# Reading the interface between a DUF2591 domain protein and a helical minibinder

The target is a DUF2591 domain-containing protein from *Ruminococcus*, and the binder is a 68-residue minibinder.

Target sequence: MLDTIRKLIDDMSKEYGEDFIWWDSSAFGFSSESIARFVNELKIELGPDDPFAADEIIMAAKCDANDDVLFYSPKLSELRIYHLTWSHCREKEGFPTCVRFESAESAATYIKQNFEEDYL

Starting binder sequence: MKKPYRDYIEYLKTKMSPEEVIFYLFLKVEFFKFLVENPKGLSKREYRMYRARSRYYSILLYDAIQMS

Predicted starting complex, target first:
Amino acid sequence: MLDTIRKLIDDMSKEYGEDFIWWDSSAFGFSSESIARFVNELKIELGPDDPFAADEIIMAAKCDANDDVLFYSPKLSELRIYHLTWSHCREKEGFPTCVRFESAESAATYIKQNFEEDYL
Amino acid sequence: MKKPYRDYIEYLKTKMSPEEVIFYLFLKVEFFKFLVENPKGLSKREYRMYRARSRYYSILLYDAIQMS
């Protein structure tokens, strides 16, 4: 799932060129320290009791245009885009806002559609 | 379709008044527009990121004004 979504994002980057707004987190320019900051912020905003935050979270990709970040949960076999608030605080119910995906293909379709609608 | 990045307006409304949301978004648009117009010293990726963020906040500002 993780390798598949990263490949699909890299393929979209090649298709759309310099205008594309998503970056695979395995690409150069993402340090382990910076990846940790995104994962830790999500865990803070969700709080310790949230099932998505309870175990390992992997940052799969980041949007440059806004605060959307794509995360992967190996335990849940699930991808989620969260819009981080960067409040450094546990957020109220309903925030950070997310959309979840059970497949790499559905996540990629969503990313492509939003890019074509709002940024192309 | 649910768009977390567009739903950010609803988060802002929990923190501030509608007029303050518009002003906040306006300041964001002006900030990233300034970075794009003064690109000296920016990497290629930084320039593209700031341009994309300017567009993002412009979309939110338009939406916030239409809601008011």
């Amino acid at each position: 799932m993780l390798d598949t979504i990263r490949k699909l994002i890299d393929d979209m980057s090649k298709e759309y060129g310099e205008d594309f707004i998503w970056w695979d987190s395995s690409a150069f320019g993402f340090s382990s320290e910076s990846i940790a900051r995104f994962v830790n912020e999500l865990k803070i905003e969700l709080g310790p009791d949230d099932p998505f935050a309870a175990d390992e979270i992997i940052m799969a990709a980041k949007c440059d245009a806004n605060d959307d970040v794509l995360f992967y949960s190996p335990k849940l076999s699930e991808l989620r885009i969260y819009h981080l608030t960067w409040s450094h605080c546990r957020e109220k119910e309903g925030f950070p806002t997310c959309v979840r995906f059970e497949s790499a293909e559905s996540a990629a379709t969503y990313i492509k559609q939003n890019f074509e609608e709002d940024y192309l | 379709m649910k768009k977390p990045y567009r739903d950010y307006i609803e988060y802002l409304k929990t923190k501030m008044s509608p007029e303050e949301v518009i002003f906040y978004l306006f300041l964001k648009v002006e900030f990233f527009k300034f970075l794009v117009e003064n690109p000296k010293g920016l990497s290629k990726r930084e320039y593209r990121m700031y341009r994309a963020r300017s567009r993002y906040y412009s979309i939110l500002l338009y939406d916030a004004i239409q809601m008011s």

Every structure, contact and rise or fall in binding described here was computed; none was measured in a laboratory.

The site on the target was rich in acids: E18, D19, D64, E91, E117 and D118. Among them lay aromatic residues (W23, H83, F95, Y110, Y119) and small or polar ones (A65, N66, T85, T97). The starting binder met this surface with its N-terminal loop, helix 1 and helix 3. Each variant below was built on the incumbent, the best design so far, and was compared with it.

## Helix 3 beside D64 and its neighbours

The first variant combined L to E at position 27 in helix 2 with R to H at position 48 and R to Q at position 53, both in helix 3. It was expected to be a much weaker binder, and the incumbent stayed. R48 had hydrogen-bonded to the backbone of target E18 and packed against W23, while R53 had reached D64, N66 and D67. L27 had made no steady target contact. The model of the variant gave no dependable binding arrangement, so no new contacts can be read. One possible reason is that a charge at position 27 disturbed the binder's own packing, but the mutations were not separated.

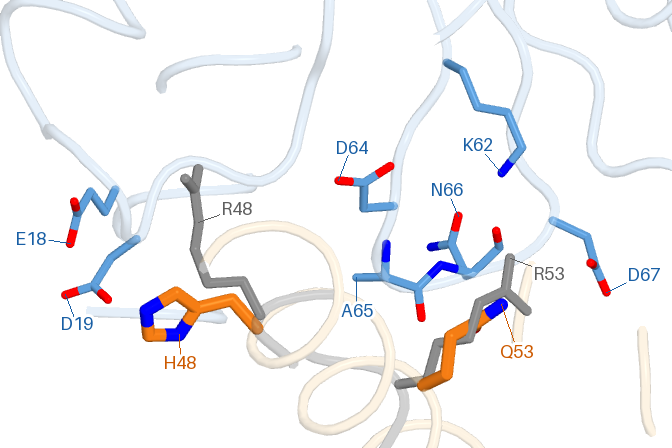
Binder mutations R53Q and R48H, old side chains gray and new ones orange, near target residues E18, D64 and N66 in blue. The close-ups each come from a single predicted structure, whose polar contacts are dashed; the description keeps to bonds found in a majority of the models.

The next variant paired Y to F at position 5 in helix 1 with M to R at position 49 in helix 3. The modelled interface deteriorated, and the incumbent was kept. Y5 had hydrogen-bonded to target D118 and packed on N66, D68 and N114; F5 only grazed D118. R49 added a salt bridge to D64, yet R53 lost its contacts with N66 and D67. A nonpolar ring probably suited the acidic D118 poorly, though the pairing leaves the blame open.

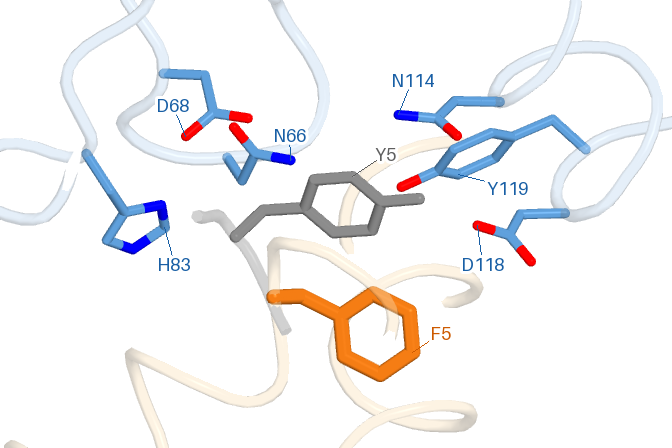
Binder mutation Y5F near target residues D68, N114 and D118.

Three helix 3 mutations followed together: R to E at position 45, A to R at position 52 and R to G at position 53. This variant was predicted to diminish binding greatly, so it was set aside. R45 had packed on target W23 and formed a salt bridge with D64, and A52 had rested on A65. No trustworthy pose emerged to show what replaced them. The likeliest problem was charge, since E45 would put an acid where the incumbent's arginine had paired with D64.

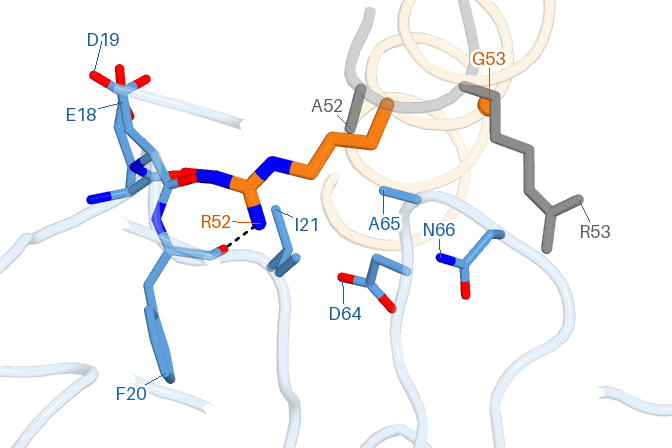
Binder mutations A52R and R53G near target residues D64, A65 and N66.

The same three positions then carried R to Y at 45, A to M at 52 and R to W at 53. The variant was expected to be a weaker binder, and the incumbent held its place. Y45 made only slight contact with D64 and none with W23. M52 reached D19 and I21 as well as A65, W53 still hydrogen-bonded to the backbone of D64, and R48 gained a salt bridge to D64. Those additions evidently did not compensate, perhaps because position 45 had lost its positive charge.

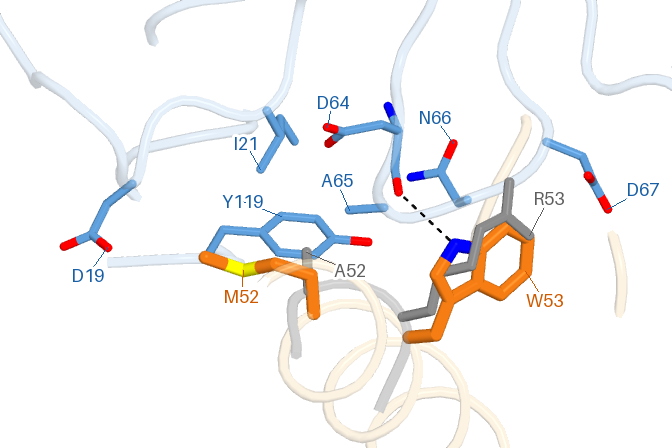
Binder mutations R53W and A52M near target residues I21, D64, A65 and N66.

## The start of helix 1, from T97 to D118

Next came P to H at position 4 in helix 1, with M to Y at position 49 in helix 3. Binding was predicted to fall sharply, and neither mutation was carried forward. P4 had packed on target residues T97, C98 and V99, and M49 on D64. The variant's pose was too uncertain to interpret, so the contacts do not explain the drop. A bulky ring at position 49 may have fitted poorly, but that is only a guess.

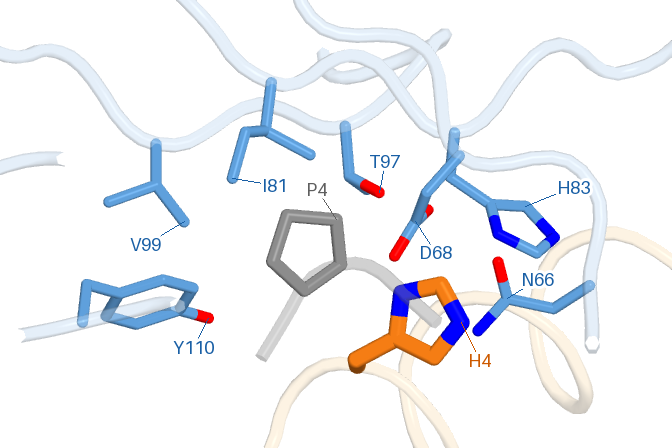
Binder mutation P4H near target residues T97, V99 and Y110.

Another variant changed K to M at position 2 in the N-terminal loop and Y to W at position 5. The modelled interface deteriorated, leaving the incumbent in place. M2 kept the backbone hydrogen bond to target Y110 but lost the packing on T97. W5 still packed on N66, D68 and D118 and added H83, without Y5's hydrogen bond to D118. Removing lysine's positive charge from an acid-rich surface may have contributed.

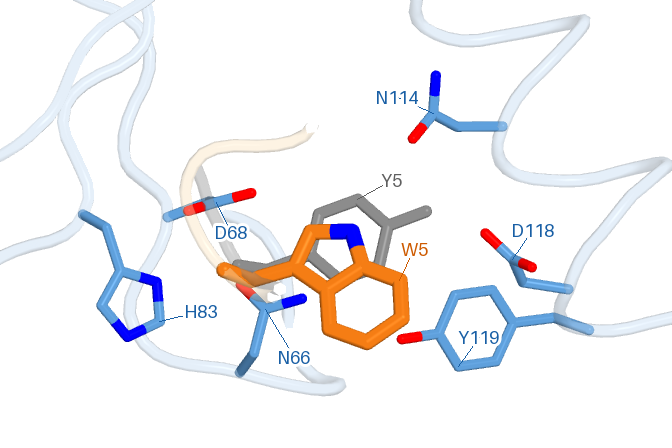
Binder mutation Y5W near target residues D68, H83, N114 and D118.

## Y56 and the arginines of helix 3

Two helix 3 mutations came next, Y to D at position 56 and I to V at position 59. The result was a much weaker predicted binder, and the incumbent remained. Y56 had packed on target A65 and N66, and I59 on D118. The model found no reliable placement for the variant. Trading a large aromatic ring for a small acid, on a surface already full of acids, is the more plausible cause; I59V is a mild change.

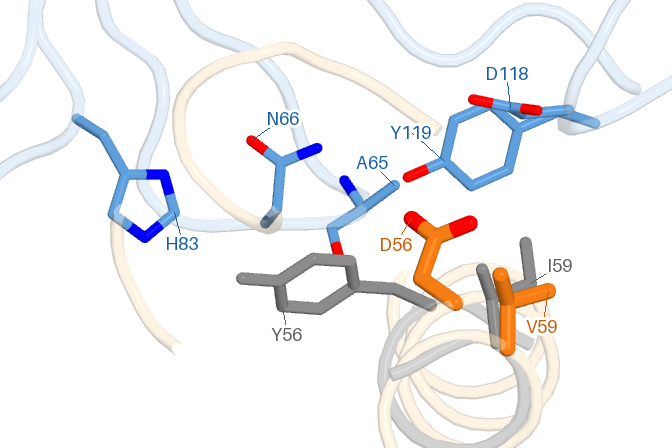
Binder mutations Y56D and I59V, laid onto the earlier design's pose, near target residues A65, N66 and D118.

R to V at position 45 was then joined by R to T at position 53. Predicted binding dropped by a large margin, and both arginines were retained. R45 had supplied the salt bridge to target D64 and packing on W23; R53 had touched A65 and N66 and bonded to the backbones of D64 and N66. Again there was no settled pose to inspect. Valine cannot offer the charge that had matched D64, which may be part of the reason.

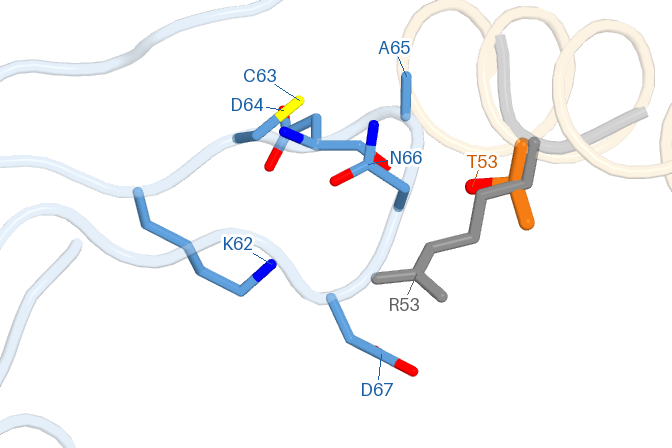
Binder mutation R53T, laid onto the earlier design's pose, near target residues D64, A65, N66 and D67.

## T97, V99 and the acids by the N-terminus

The following variant put D to M at position 7 in helix 1 and Q to E at position 66 near the end of helix 3. It was predicted to boost binding and became the incumbent, so both mutations were carried forward. M7 packed on target T97, as D7 had, while position 66 had no steady contact before or after. M1 also came to pack on V99. A nonpolar side chain probably suits packing on T97 better than a charged one, though E66 was never tested apart.

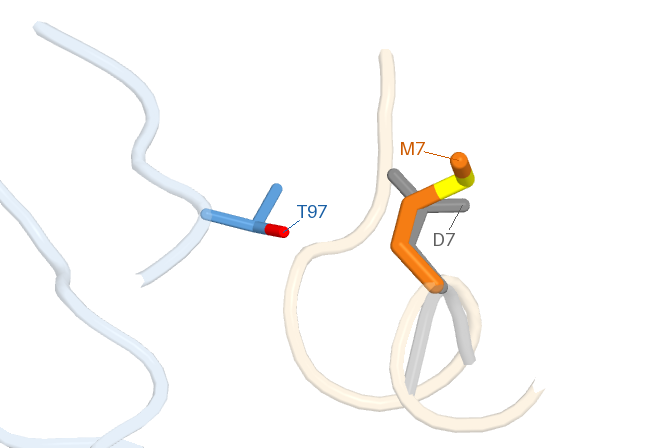
Binder mutation D7M near target residue T97.

On that background, P to Q at position 4, E to Q at position 20 in helix 2 and R to Q at position 53 were made together. The modelled interface improved, and this variant took over as the incumbent with all three mutations. Q4 kept its packing on target V99 and hydrogen-bonded to Y110, giving up contacts with H83, T97 and C98. Q53 still bonded to the backbone of D64 and packed on A65, but let go of N66 and D67. Position 20 touched nothing steadily. K2 gained a hydrogen bond to N114 and salt bridges to E117 and D118, and that pairing of opposite charges may underlie the gain.

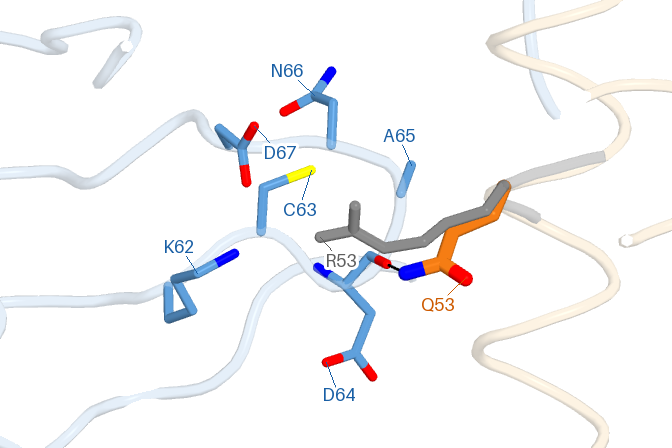
Binder mutation R53Q near target residues K62, D64, A65 and N66.

Q to L at position 4 and Y to R at position 11, both in helix 1, formed the next variant. It was expected to be a far weaker binder, and the incumbent stayed. L4 still packed on target V99 but lost the hydrogen bond to Y110. R11 formed a salt bridge with E91 and packed on T85 and F95, in place of Y11's hydrogen bond to E91. The loss of tyrosine's aromatic ring may have outweighed the new charge pairing.

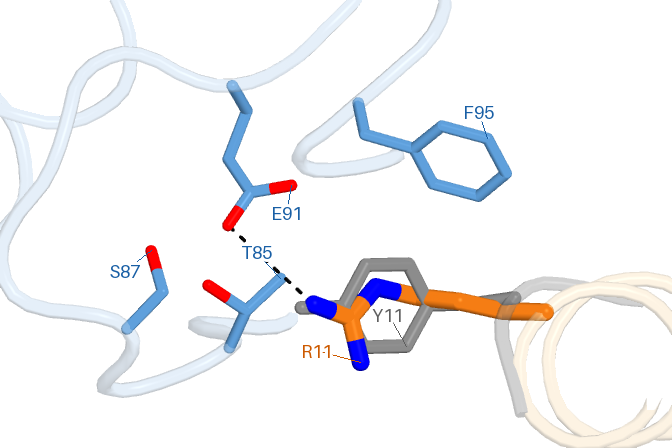
Binder mutation Y11R near target residues T85, E91 and F95.

## Helix 3 over A65 and Y119, with Y11 across the site

Three more helix 3 positions changed at once: A to N at 52, R to A at 55 and Y to F at 56. Predicted binding fell steeply, and none of the three was kept. N52 gained a hydrogen bond to target D64 and contact with I21. A55 still packed on Y119 but lost R55's hydrogen bond to the backbone of D118, and F56 lost the hydrogen bond to H83 along with contacts to A65 and Y119. R45 also let go of D64. The lost polar contacts probably mattered more than those N52 added.

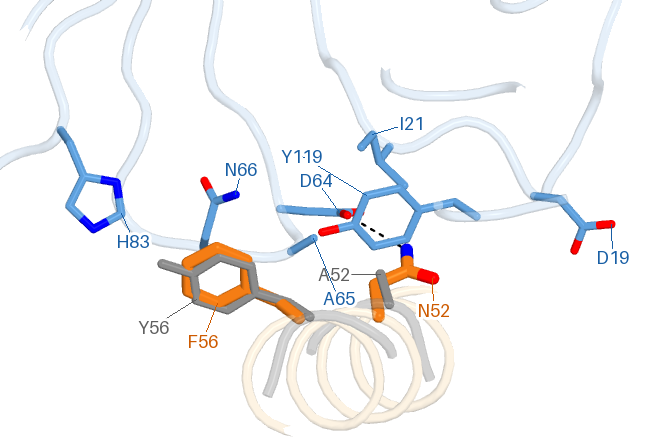
Binder mutations Y56F and A52N near target residues I21, D64, A65, H83 and Y119.

Y to L at position 11 was next combined with A to N at position 52. The modelled interface deteriorated badly, so the incumbent was unchanged. L11 packed on target T85, K92 and F95 but had lost the hydrogen bond to E91, while N52 made only light contact with I21, D64 and A65. K15 gained a salt bridge to E91, yet K2 lost its bonds to N114 and E117. Leucine has no polar group to offer E91, a plausible part of the cost.

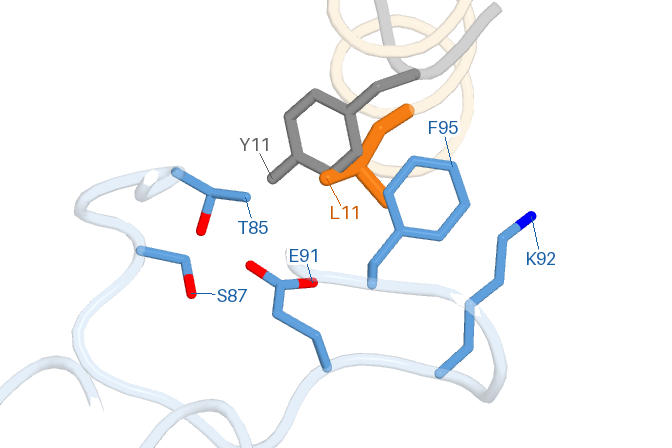
Binder mutation Y11L near target residues T85, E91, K92 and F95.

The variant after that held Y to H at position 5 and R to H at position 48. It was expected to be a stronger binder and became the incumbent, carrying both histidines forward. H48 hydrogen-bonded to target E18 but no longer packed on W23. H5 had little contact with D118, where Y5 had formed a hydrogen bond, and Q4 switched its hydrogen bond from Y110 to T97. The polar match between H48 and E18 may have helped; the contacts of H5 do not explain a gain.

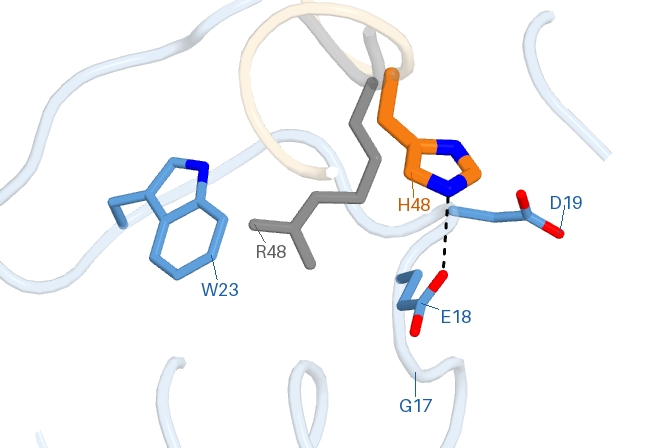
Binder mutation R48H near target residues E18, D19 and W23.

K to N at position 44, R to F at position 45 and Y to S at position 56 then altered helix 3 together. This variant was predicted to bind much more weakly, and the incumbent was retained. N44 brushed target E18 much as K44 had. F45 kept its packing on W23 but lost the salt bridge to D64, and S56 bonded to the backbone of A65 while losing contact with N66. Losing the charge at 45 and the large ring at 56 could each have hurt.

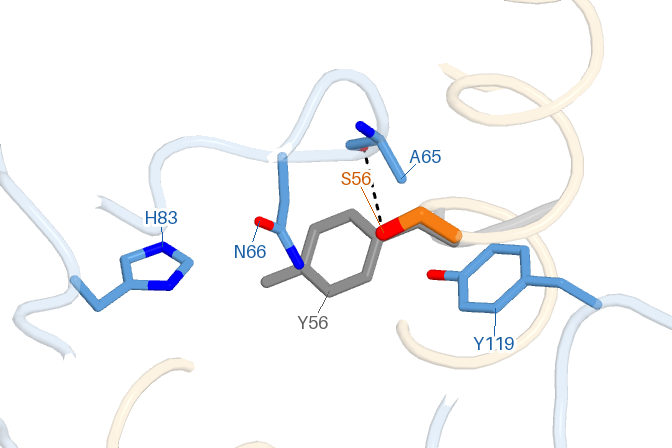
Binder mutation Y56S near target residues A65, N66, H83 and Y119.

Another set joined Q to V at position 4 and Y to A at position 11 with A to L at position 52. The predicted loss was large, and the incumbent stood. Q4 had hydrogen-bonded to target T97, Y11 had engaged T85, E91 and F95, and A52 had packed on A65 and Y119. No convincing pose showed their replacements. Alanine is too small to fill the place of Y11's ring, which offers one likely reason.

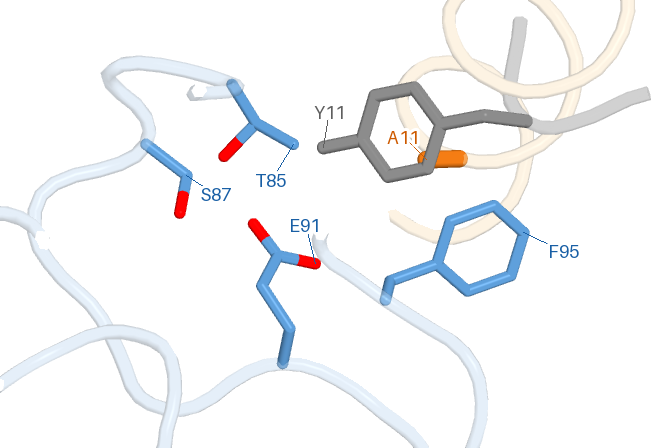
Binder mutation Y11A near target residues T85, E91 and F95.

Next, M to K at position 49 and Q to R at position 53 were made with S to Q at position 68 in the C-terminal tail. Predicted binding was essentially unchanged, and the incumbent was kept. K49 packed on target D64 as M49 had, and R53 retained the bond to the D64 backbone and the packing on A65. Position 68 had no steady contact. R53 also sat near the like-charged K62, which may have offset any benefit from added positive charge.

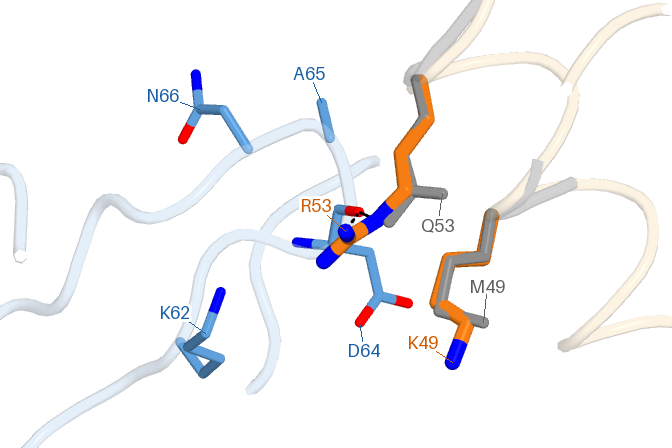
Binder mutations Q53R and M49K near target residues K62, D64 and A65.

A to I at position 52 and Q to F at position 53 made up the following variant. It was expected to be a far weaker binder, and neither mutation was adopted. A52 had packed on target A65 and Y119, and Q53 had bonded to the backbone of D64. The variant's pose could not be trusted. Phenylalanine's side chain cannot form that hydrogen bond, and isoleucine may have been too bulky beside A65.

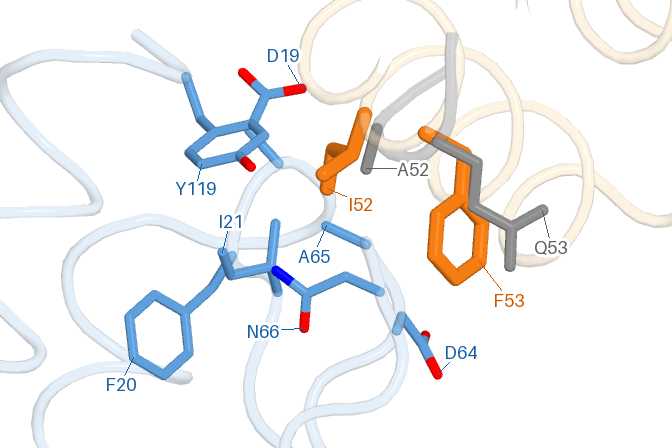
Binder mutations Q53F and A52I, laid onto the earlier design's pose, near target residues D64, A65 and Y119.

## The finished interface and what the target wants

The best design overall was the incumbent set by Y5H and R48H, which also carried P4Q, D7M, E20Q, R53Q and Q66E. It was predicted to be a far stronger binder than the starting design.

Final binder sequence: MKKQHRMYIEYLKTKMSPEQVIFYLFLKVEFFKFLVENPKGLSKREYHMYRAQSRYYSILLYDAIEMS

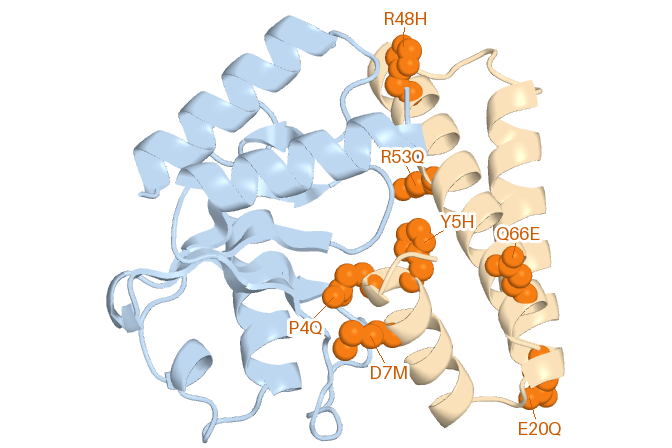
The whole final complex, target pale blue and binder pale orange, with side chains that differ from the start shown as orange spheres.

The predictions favor positive charge where the target is acidic. K2 served E117 and D118, and R45 served D64 while packing on W23; every variant that replaced either residue fared worse, always alongside other mutations. More charge was not automatically better: R49 came in a weaker variant, K49 in a neutral one.

They also favor tyrosine at positions 11 and 56. Arginine, leucine and alanine at 11, and aspartate, phenylalanine and serine at 56, all appeared in much weaker variants. Near A65, position 52 seems to want a small side chain, since arginine, methionine, asparagine, leucine and isoleucine all came with losses. Position 53 seems to want a polar one, and glutamine and arginine looked interchangeable in the late design.

Along the T97 and V99 edge, M7 and Q4 belonged to improved designs, while histidine, leucine and valine at 4 came with large losses. Histidine was accepted at 5 and 48, the latter facing E18. Because H48 and Q53 both sit in the final design, L27E is the leading suspect in the first variant, though it was never tested alone. The predictions therefore advise against acids facing this surface, bulk at 52, and the loss of R45, Y11 or Y56.